Mutating a nanobody against RegX3

The target was the sensory transduction protein RegX3.

Target sequence: MLLARLRAQLRQHEQSEEAVFTIGPYTFRPSAKLLVDGKGSKIRLTEKETSILKFLYRAGEKVITREVLLHEVWGYNAGITTHTLETHIYRLRQKIERDPSNAQLLVTEGGGYKLVP

Starting nanobody, numbered sequentially along the chain rather than by an antibody scheme: EVQLLESGGGEVQPGGSLRLSCAASGFTISEYDMSWYRQAPGKQREWVSVILIGGGTIYAESVKGRFTISRDNAKNTLYLQMSSLRAEDTAVYYCAKSVDTDNDIKYYWGQGTLVTVKP

Modelled complex:
């Protein structure tokens, strides 16, 4: 009884650390801040890049506004003047898009961004 | 010690052009992301454009296709070429050096230069 409960808690912890998402050609491992393509090539992500991808993935292809992303990823309140989101989106597209100038995965739409996994 | 001095502002008719300059001292501009912001009367300061260390450029949607950011590393000077100007472009324009470290972003601001587009 107790042992089975401990094993279940251990499996839940491992699943959390082994959480894996599919984004286009990539396998995304947020806990490792890593994308791996079908050829096994690795793309390392920063903390903020990981947070952006994870939040947008969990949003289920909904358009997330600039203000919501700044709040959720940086903890910024309304009225903070910054371009950090735009810079991070630019750098992330350089890493994941086949053509960063014509983004297919991380898409700008209607005053915000969405992820098309 | 870090100083940013904007110039080139003035009055212009709708559809006109201006080139803003930002002379930097106390640091080498090619080693930082450099940006332009603007603030219209009664409004919050808003981002206009940035040129990244690697030379990549990004623009706010409202100015895309009309404004061009550039820099001259030999003169340690940042530029904003503005064209097809509109009344809503009227603002004080600020040059900024930014340092984006982990969870902190630190800005060093210039004094600003006024651009007035007559309605």
């Amino acid at each position: 009884m107790l042992l089975a409960r401990l094993r279940a808690q251990l499996r839940q912890h491992e699943q959390s650390e082994e959480a894996v998402f599919t984004i286009g050609p990539y396998t995304f491992r947020p806990s490792a801040k890593l994308l791996v393509d079908g050829k096994g090539s690795k793309i390392r992500l920063t903390e903020k890049e990981t947070s952006i991808l994870k939040f947008l993935y969990r949003a289920g292809e909904k358009v997330i506004t600039r203000e919501v992303l700044l709040h959720e990823v940086w903890g910024y309140n309304a009225g903070i003047t910054t371009h950090t989101l735009e810079t991070h989106i630019y750098r992330l597209r350089q890493k994941i898009e086949r053509d960063p100038s014509n983004a297919q995965l991380l898409v700008t739409e209607g005053g915000g961004y969405k992820l098309v996994p | 010690e870090v100083q940013l001095l904007e110039s080139g502002g003035g009055e212009v008719q709708p559809g006109g052009s201006l080139r803003l300059s930002c002379a930097a001292s106390g640091f080498t501009i090619s080693e930082y992301d450099m940006s332009w912001y603007r603030q219209a009367p009664g409004k919050q300061r808003e981002w206009v454009s940035v040129i990244l260390i690697g030379g990549g450029t990004i623009y706010a949607e409202s100015v895309k296709g009309r404004f061009t950011i550039s820099r001259d590393n030999a003169k340690n000077t940042l530029y904003l070429q503005m064209s097809s100007l509109r009344a809503e472009d009227t603002a004080v324009y600020y040059c900024a050096k930014s340092v984006d470290t982990d969870n902190d972003i630190k800005y060093y601001w210039g004094q600003g230069t006024l651009v007035t587009v007559k309605p």

All structures and effects on binding described here are a computational model's estimates, presumably sensible but never measured.

The first variant combined Ser98Glu, Val99Ile, Asn103Asp and Asp104Asn in the binder's CDR3 loop, and it was predicted to strengthen binding. Where Ser98 had only grazed the target's His83, the longer Glu98 lay against it and formed a hydrogen bond. Asp103 turned a hydrogen bond with the target's Lys48 into a salt bridge, and its backbone bonded to target Trp74 and Tyr76. Asn104 brushed that same tyrosine, while position 99 made no lasting contact before or after. The binder's framework gave up some contacts, including Tyr37's hydrogen bond to the target's His83 side chain. Pairing a carboxylate with a lysine plausibly helped, but the gain belonged to the four mutations as a group, and all were carried forward as the running best.

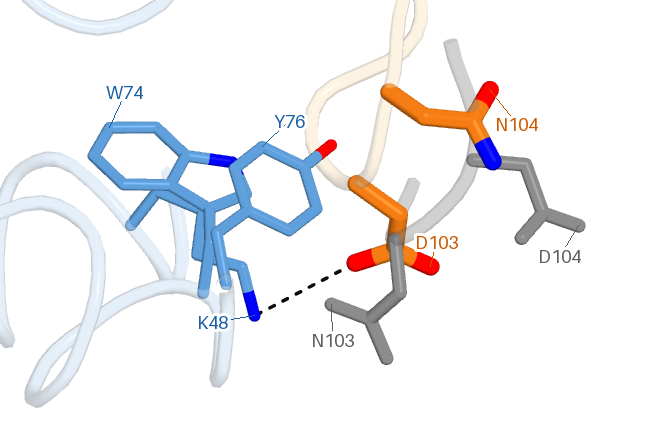
Asn103Asp and Asp104Asn beside target Lys48, Trp74 and Tyr76, with old side chains in gray, new ones in orange and target residues in blue. Throughout, dashed lines are the polar contacts of just the one model drawn; only those that persist from model to model count as bonds in the text.

Asp102Thr, in CDR3, was expected to reduce affinity sharply. In the running best, Asp102 hydrogen-bonded to the target's Thr46 and His88 and to the backbone of Glu47 and Lys48, at the start of a helix, where exposed amides typically welcome an acceptor. Threonine made only a backbone hydrogen bond to Lys48. Its branched side chain may have fitted this site poorly, and aspartate stayed.

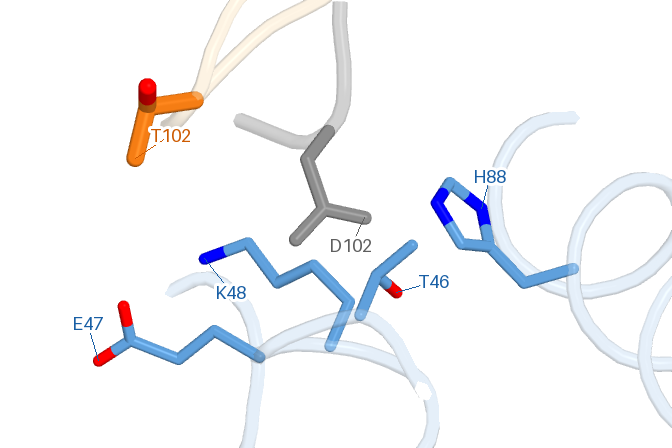
Asp102Thr with the target's Thr46, Glu47, Lys48 and His88.

Ile58Leu, in CDR2, left predicted binding about the same. Isoleucine rested on Glu86, Thr87 and Tyr90, along one face of a target helix. Leucine, equal in size but branched farther out, lost Thr87, while the binder's Glu46 and Trp47 picked up contacts with target Thr81. These changes may have offset one another, and the mutation was not adopted.

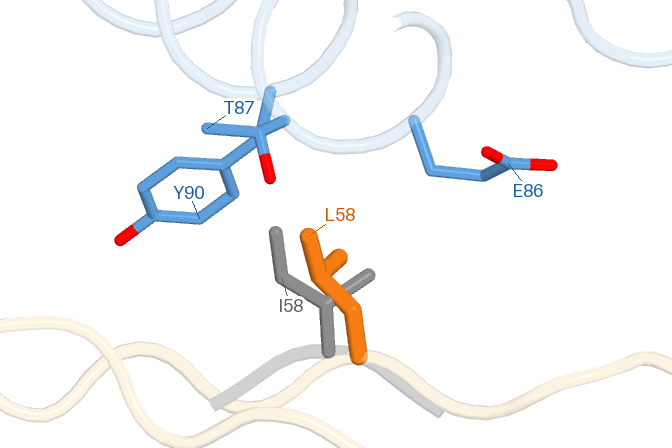
Ile58Leu beside target Glu86, Thr87 and Tyr90.

A variant carrying Leu52Tyr in CDR2 with Asp100Asn, Asp102Glu and Ile105Tyr in CDR3 underperformed the running best in silico. The new tyrosines each hydrogen-bonded to the target's Thr87. However, neutral Asn100 gave up a salt bridge with target Arg91, and the longer Glu102 kept only packing against target Thr46 and a bond to the Glu47 backbone. The binder's Ile58 also came away from target Thr87 and Tyr90. The losses seemingly outweighed the new bonds, though no single mutation could be blamed, and none was kept.

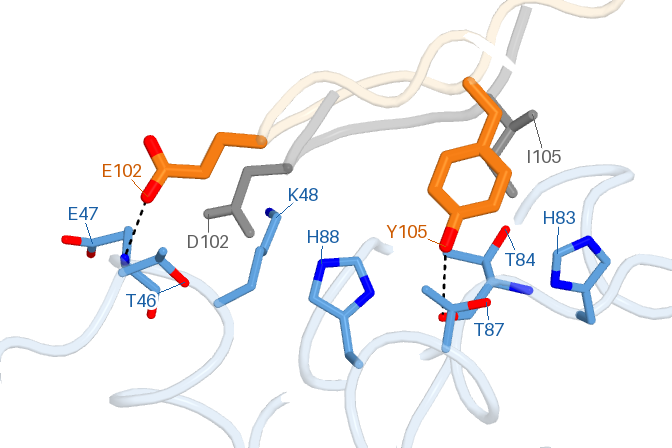
Asp102Glu and Ile105Tyr with target Thr46, Glu47, Lys48, His83, Thr84, Thr87 and His88.

With Asp100Ser, Asp102Gly, Asp103Phe and Asn104Asp together, the modelled interface deteriorated severely. None of these CDR3 positions held a stable contact afterward. The salt bridges to the target's Arg91 and Lys48 vanished along with the hydrogen bonds around its Thr46, and even the binder's unchanged Ile105 left target His83 and Thr84. Removing so many polar anchors at once appeared to release the loop, and a new aspartate at 104 did not make up for them. The variant was dropped.

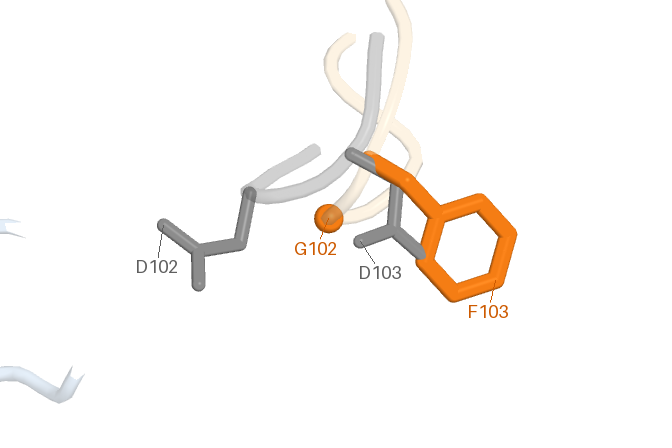
Asp102Gly and Asp103Phe, with the old binder laid onto the new pose and no target residue near enough to draw.

Tyr107Leu, toward the end of CDR3, was expected to enhance affinity. The tyrosine had only skimmed the target's Thr82 and His83, and leucine just reached Thr82. Nearby, the binder's Tyr37 regained its hydrogen bond to target His83, while Glu98 stopped packing against that histidine. The benefit may therefore have been indirect, with leucine's shape letting its neighbors settle more favorably. This variant became the running best.

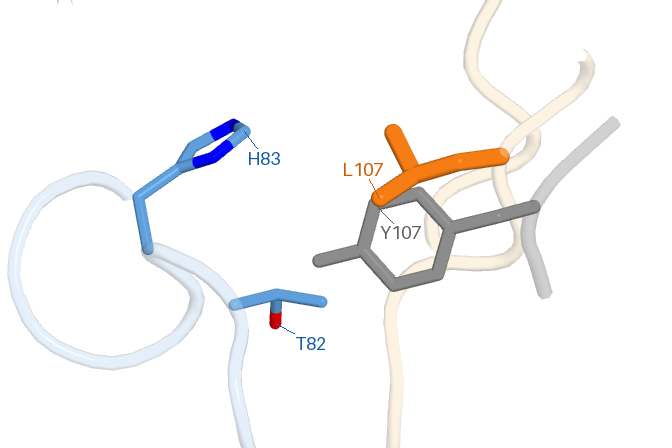
Tyr107Leu near the target's Thr82 and His83.

Leu107Lys was expected to give a much weaker binder. Lysine made only glancing contact with the target's Thr81, and the nanobody shifted on the target. The binder's Asp102 lost hydrogen bonds to target Thr46 and the Lys48 backbone, and Asp103 lost its backbone bond to target Trp74. A long, charged side chain here apparently disturbed the seating of the rest of CDR3, so leucine remained.

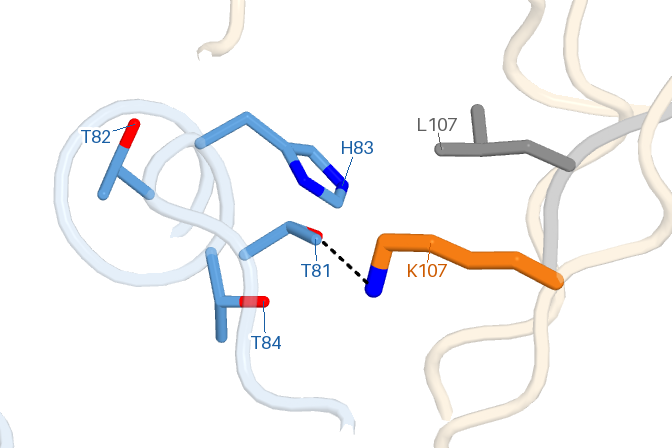
Leu107Lys with target Thr81, Thr82, His83 and Thr84.

Asp102His performed on a par with the running best in silico. Aspartate's hydrogen bonds around the target's Thr46, Glu47, Lys48 and His88 gave way to faint contact with Lys48 and His88. The contacts did not explain why so large a loss was tolerated, but the result showed that this network was not strictly required in the model. Asp102 was retained.

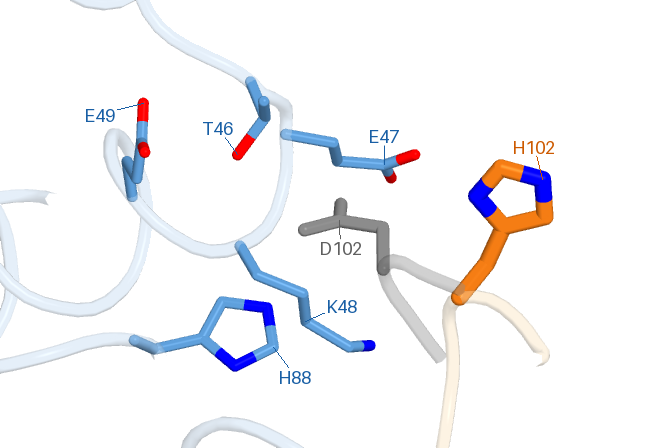
Asp102His among target Thr46, Glu47, Lys48, Glu49 and His88.

Asn104Gln, in CDR3, was predicted to weaken binding greatly. Asparagine had lightly touched the target's Thr82, whereas glutamine, with the same amide on a longer arm, found no regular partner. The binder's Tyr37 also lost its hydrogen bond to target His83. These changes seemed small for such an effect. Asparagine adopts tight-turn conformations more readily than glutamine, so it may have supported the loop's shape, and it stayed in place.

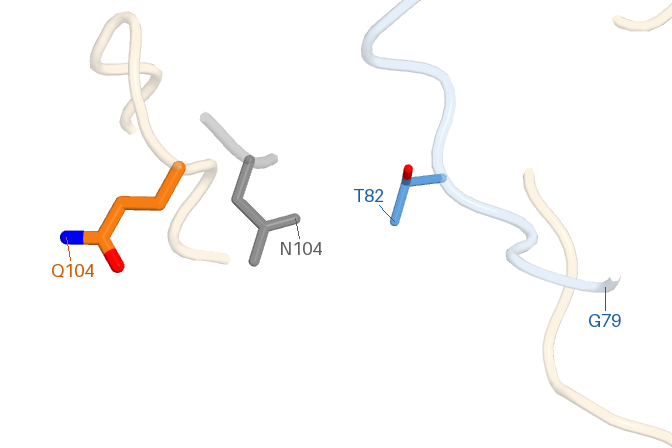
Asn104Gln near the target's Gly79 and Thr82.

The modelled interface deteriorated markedly with Leu107Ile. Leucine's slight contact with the target's Thr82 disappeared, the binder's Tyr37 lost its packing and hydrogen bond with target His83, and Asp102 lost its bond to target Thr46. New framework contacts with target Thr81 did not compensate. Because the two side chains are isomers, position 107 seemed to depend on shape as well as hydrophobicity. Leucine was kept.

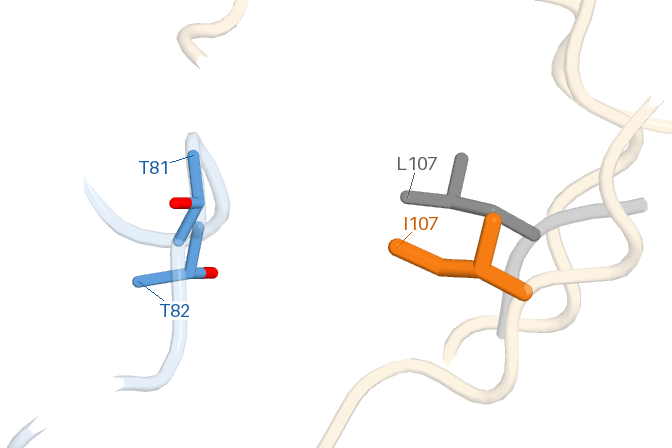
Leu107Ile beside target Thr81 and Thr82.

Ile105Leu, also in CDR3, underperformed by a wide margin in silico. Isoleucine had spanned the target's Thr82, His83 and Thr84, where a loop runs into a helix, but leucine reached only His83. The binder's Asp102 also lost its hold on target Thr46, and Tyr37 its hydrogen bond to target His83. Isoleucine's branch close to the backbone probably fitted this surface and steadied the loop, and the running best was unchanged.

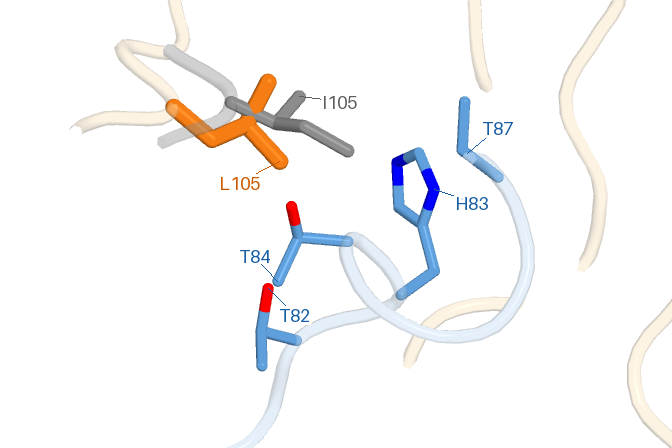
Ile105Leu with the target's Thr82, His83, Thr84 and Thr87.

Met34Leu, in CDR1, was expected to leave affinity essentially unchanged. Neither residue made a persistent contact with the target. This position usually points into the nanobody core, where one hydrophobic side chain could presumably stand in for another. The mutation was not carried forward.

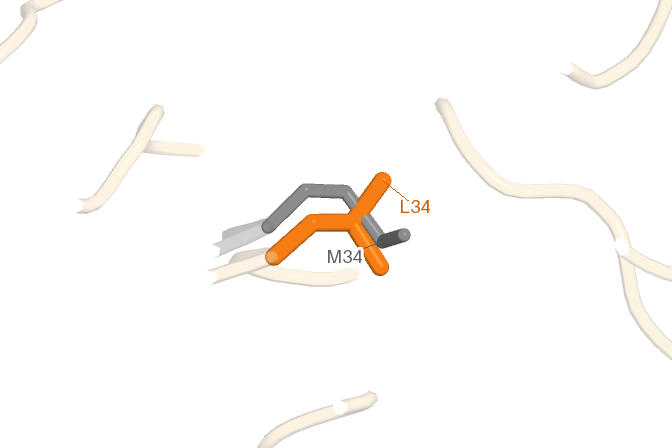
Met34Leu, with no target residue close enough to be shown.

Asp102Arg was predicted to weaken binding drastically. The model could no longer place the nanobody on the target with confidence, so there were no new contacts to interpret. Aspartate had sat closely against the target's Thr46 and Lys48, and a long cationic side chain would plausibly be unwelcome beside that lysine and the positive end of its helix. The variant was set aside.

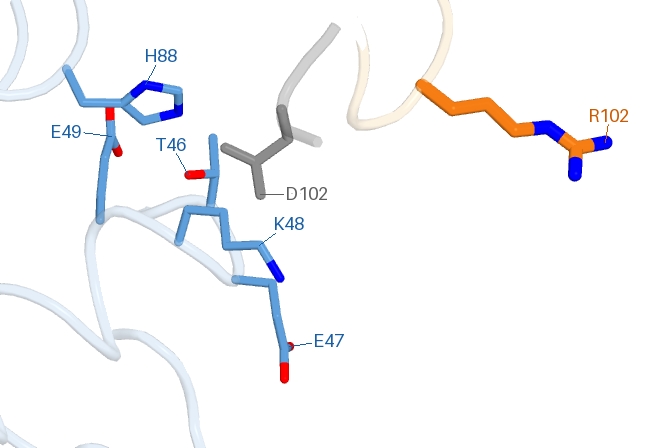
Asp102Arg laid onto the earlier design's pose, with target Thr46, Glu47, Lys48, Glu49 and His88.

Ile99Val, which restored the starting residue at this CDR3 position, was expected to produce a far weaker binder. Ile99 had no stable contact with the target, yet removing one methyl group left the binding arrangement uncertain. Interface contacts could not account for this, although isoleucine may have braced the loop from within. The reversal singled out Ile99 as important in this background, and it was retained.

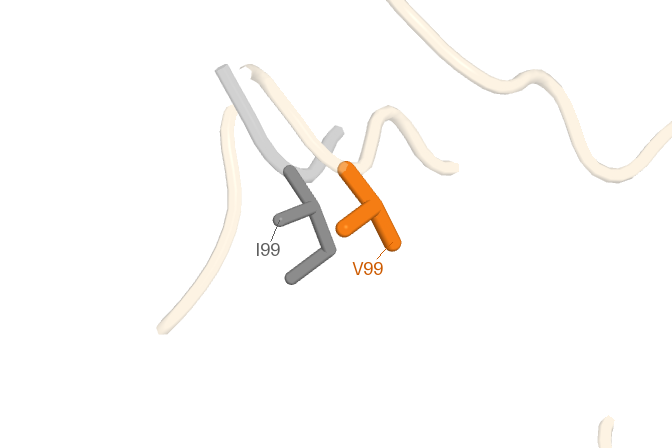
Ile99Val, with no target residue within drawing range.

Ile58Leu, tried again now that the running best carried Leu107, was expected to reduce affinity. Here isoleucine lay against the target's Thr87 and Tyr90, and leucine exchanged Thr87 for Glu86. Unlike the earlier, neutral attempt, this one gained no contacts elsewhere, which may explain the difference. In neither background did leucine improve on Ile58, which stayed.

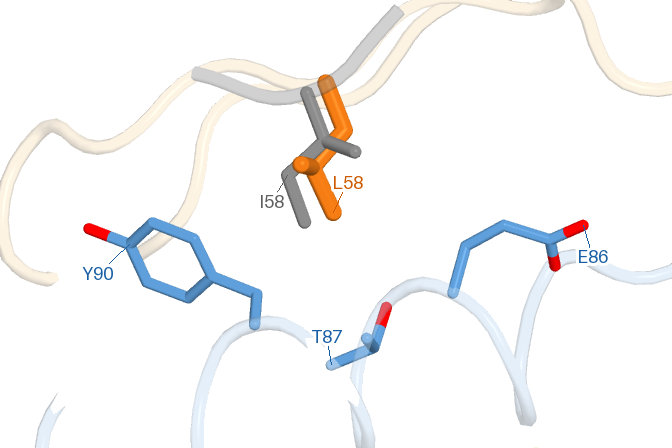
Ile58Leu with the target's Glu86, Thr87 and Tyr90.

The combination of Leu52Phe and Ile58Leu in CDR2 with Thr101Ser and Asp102Tyr in CDR3 was predicted to weaken binding. Phe52 added packing against the target's Thr87, but Leu58 met only target Glu86, leaving Thr87 and Tyr90. Ser101 lost a marginal contact with target His88, and bulky Tyr102 merely brushed target Lys48 in place of aspartate's hydrogen bonds. Ile58Leu had already been unfavorable alone and likely contributed, but the shares of the others could not be separated. The set was discarded.

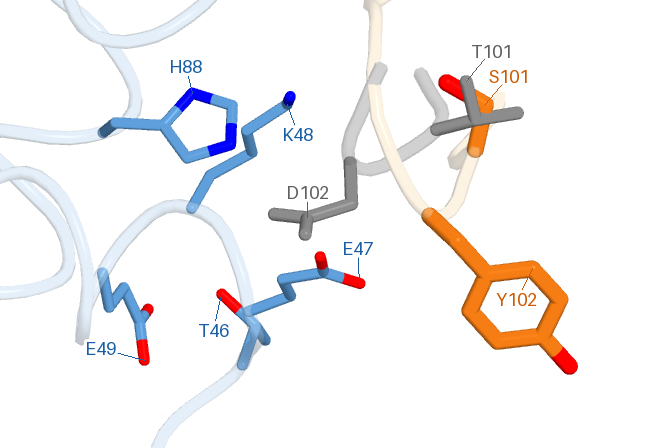
Asp102Tyr and Thr101Ser near target Thr46, Glu47, Lys48, Glu49 and His88.

Asp103Tyr, in CDR3, underperformed the running best in silico. Tyrosine lay along the target's Lys48 and hydrogen-bonded to its Glu47, but the salt bridge to Lys48 and the backbone bond to target Trp74 were gone. The new contacts were apparently worth less than those they replaced, and aspartate was kept.

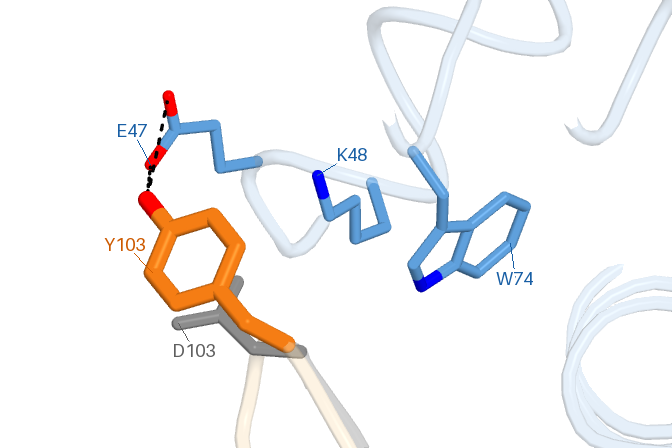
Asp103Tyr beside the target's Glu47, Lys48 and Trp74.

With Asp103Trp, the modelled interface deteriorated as well. Tryptophan preserved the backbone bond to the target's Trp74 and leaned on Lys48, but could not pair with its charge. Next door, the binder's Asp102 lost packing against target Thr46 and its bond to the Glu47 backbone. The missing salt bridge was common to both aromatic variants, suggesting that negative charge was what suited position 103. The running best stood.

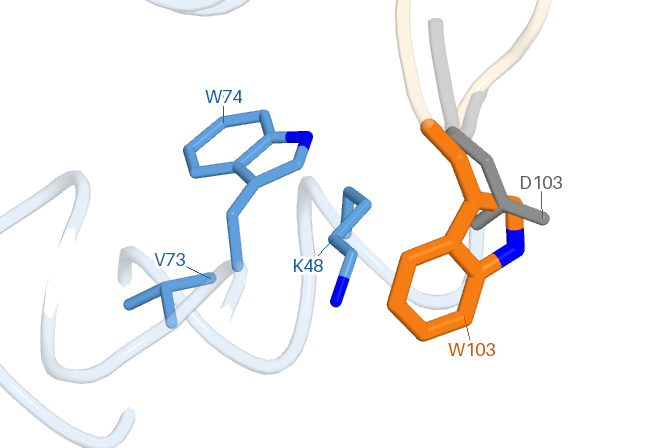
Asp103Trp with target Lys48, Val73 and Trp74.

Leu52Phe, this time on its own, was predicted to strengthen binding. Leucine at this CDR2 position had touched only the target's Tyr90, whereas the broader phenyl ring covered both Thr87 and Tyr90, about a helical turn apart. The binder's Tyr37 also gained a hydrogen bond to the backbone of target His83. Fuller coverage of the helix face probably supplied the benefit, which the accompanying mutations had seemingly masked in the earlier combination. Phe52 was adopted.

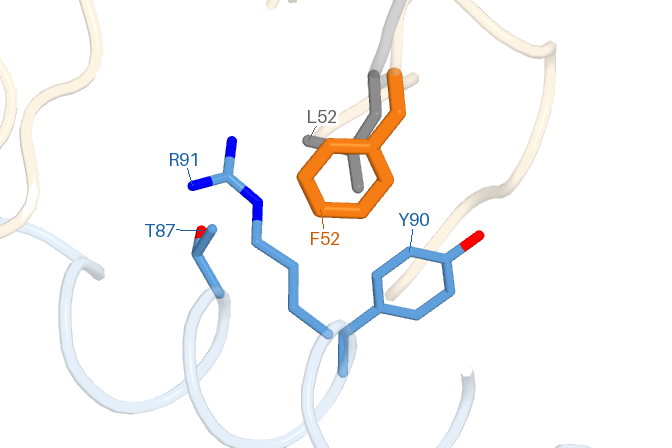
Leu52Phe beside the target's Thr87, Tyr90 and Arg91.

That variant was the best overall and was expected to be a far stronger binder than the starting nanobody. It carried Leu52Phe, Ser98Glu, Val99Ile, Asn103Asp, Asp104Asn and Tyr107Leu, and its interface was modelled with confidence.

Final sequence: EVQLLESGGGEVQPGGSLRLSCAASGFTISEYDMSWYRQAPGKQREWVSVIFIGGGTIYAESVKGRFTISRDNAKNTLYLQMSSLRAEDTAVYYCAKEIDTDDNIKLYWGQGTLVTVKP

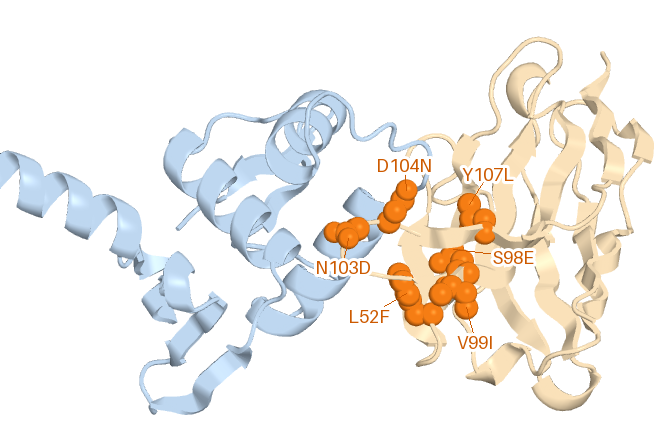
The whole final complex, with the target in pale blue, the binder in pale orange and side chains that differ from the start as orange spheres.

Taken together, the predictions favored an acidic binder surface facing the target's basic residues. The binder's Asp33 and Asp100 paired with target Arg91, and Asp103 with target Lys48, where aromatic replacements fared worse. Binder position 102, facing the target's Thr46 to Lys48 and His88, was well served by aspartate. Histidine was tolerated there, threonine and arginine were strongly disfavored, and glutamate, glycine and tyrosine appeared only in combinations that underperformed.

Around the target's His83 and the helix that follows it, the predictions favored closely fitted hydrophobic and aromatic side chains supported by hydrogen bonds. The binder's Tyr37, Trp47, Val50 and Ile105 surrounded that histidine, with Tyr37 and Glu98 bonding to it, while Phe52 and Ile58 together covered target Glu86, Thr87 and Tyr90. The model also preferred Ile99 and Leu107 in the binder despite their scant contact, and Asn104, which in the final design lay against target Ile80 and bonded to Thr82. The changes it disfavored most included stripping the CDR3 aspartates together, placing lysine at 107, and making seemingly conservative swaps of length or branching at 99, 104, 105 or 107.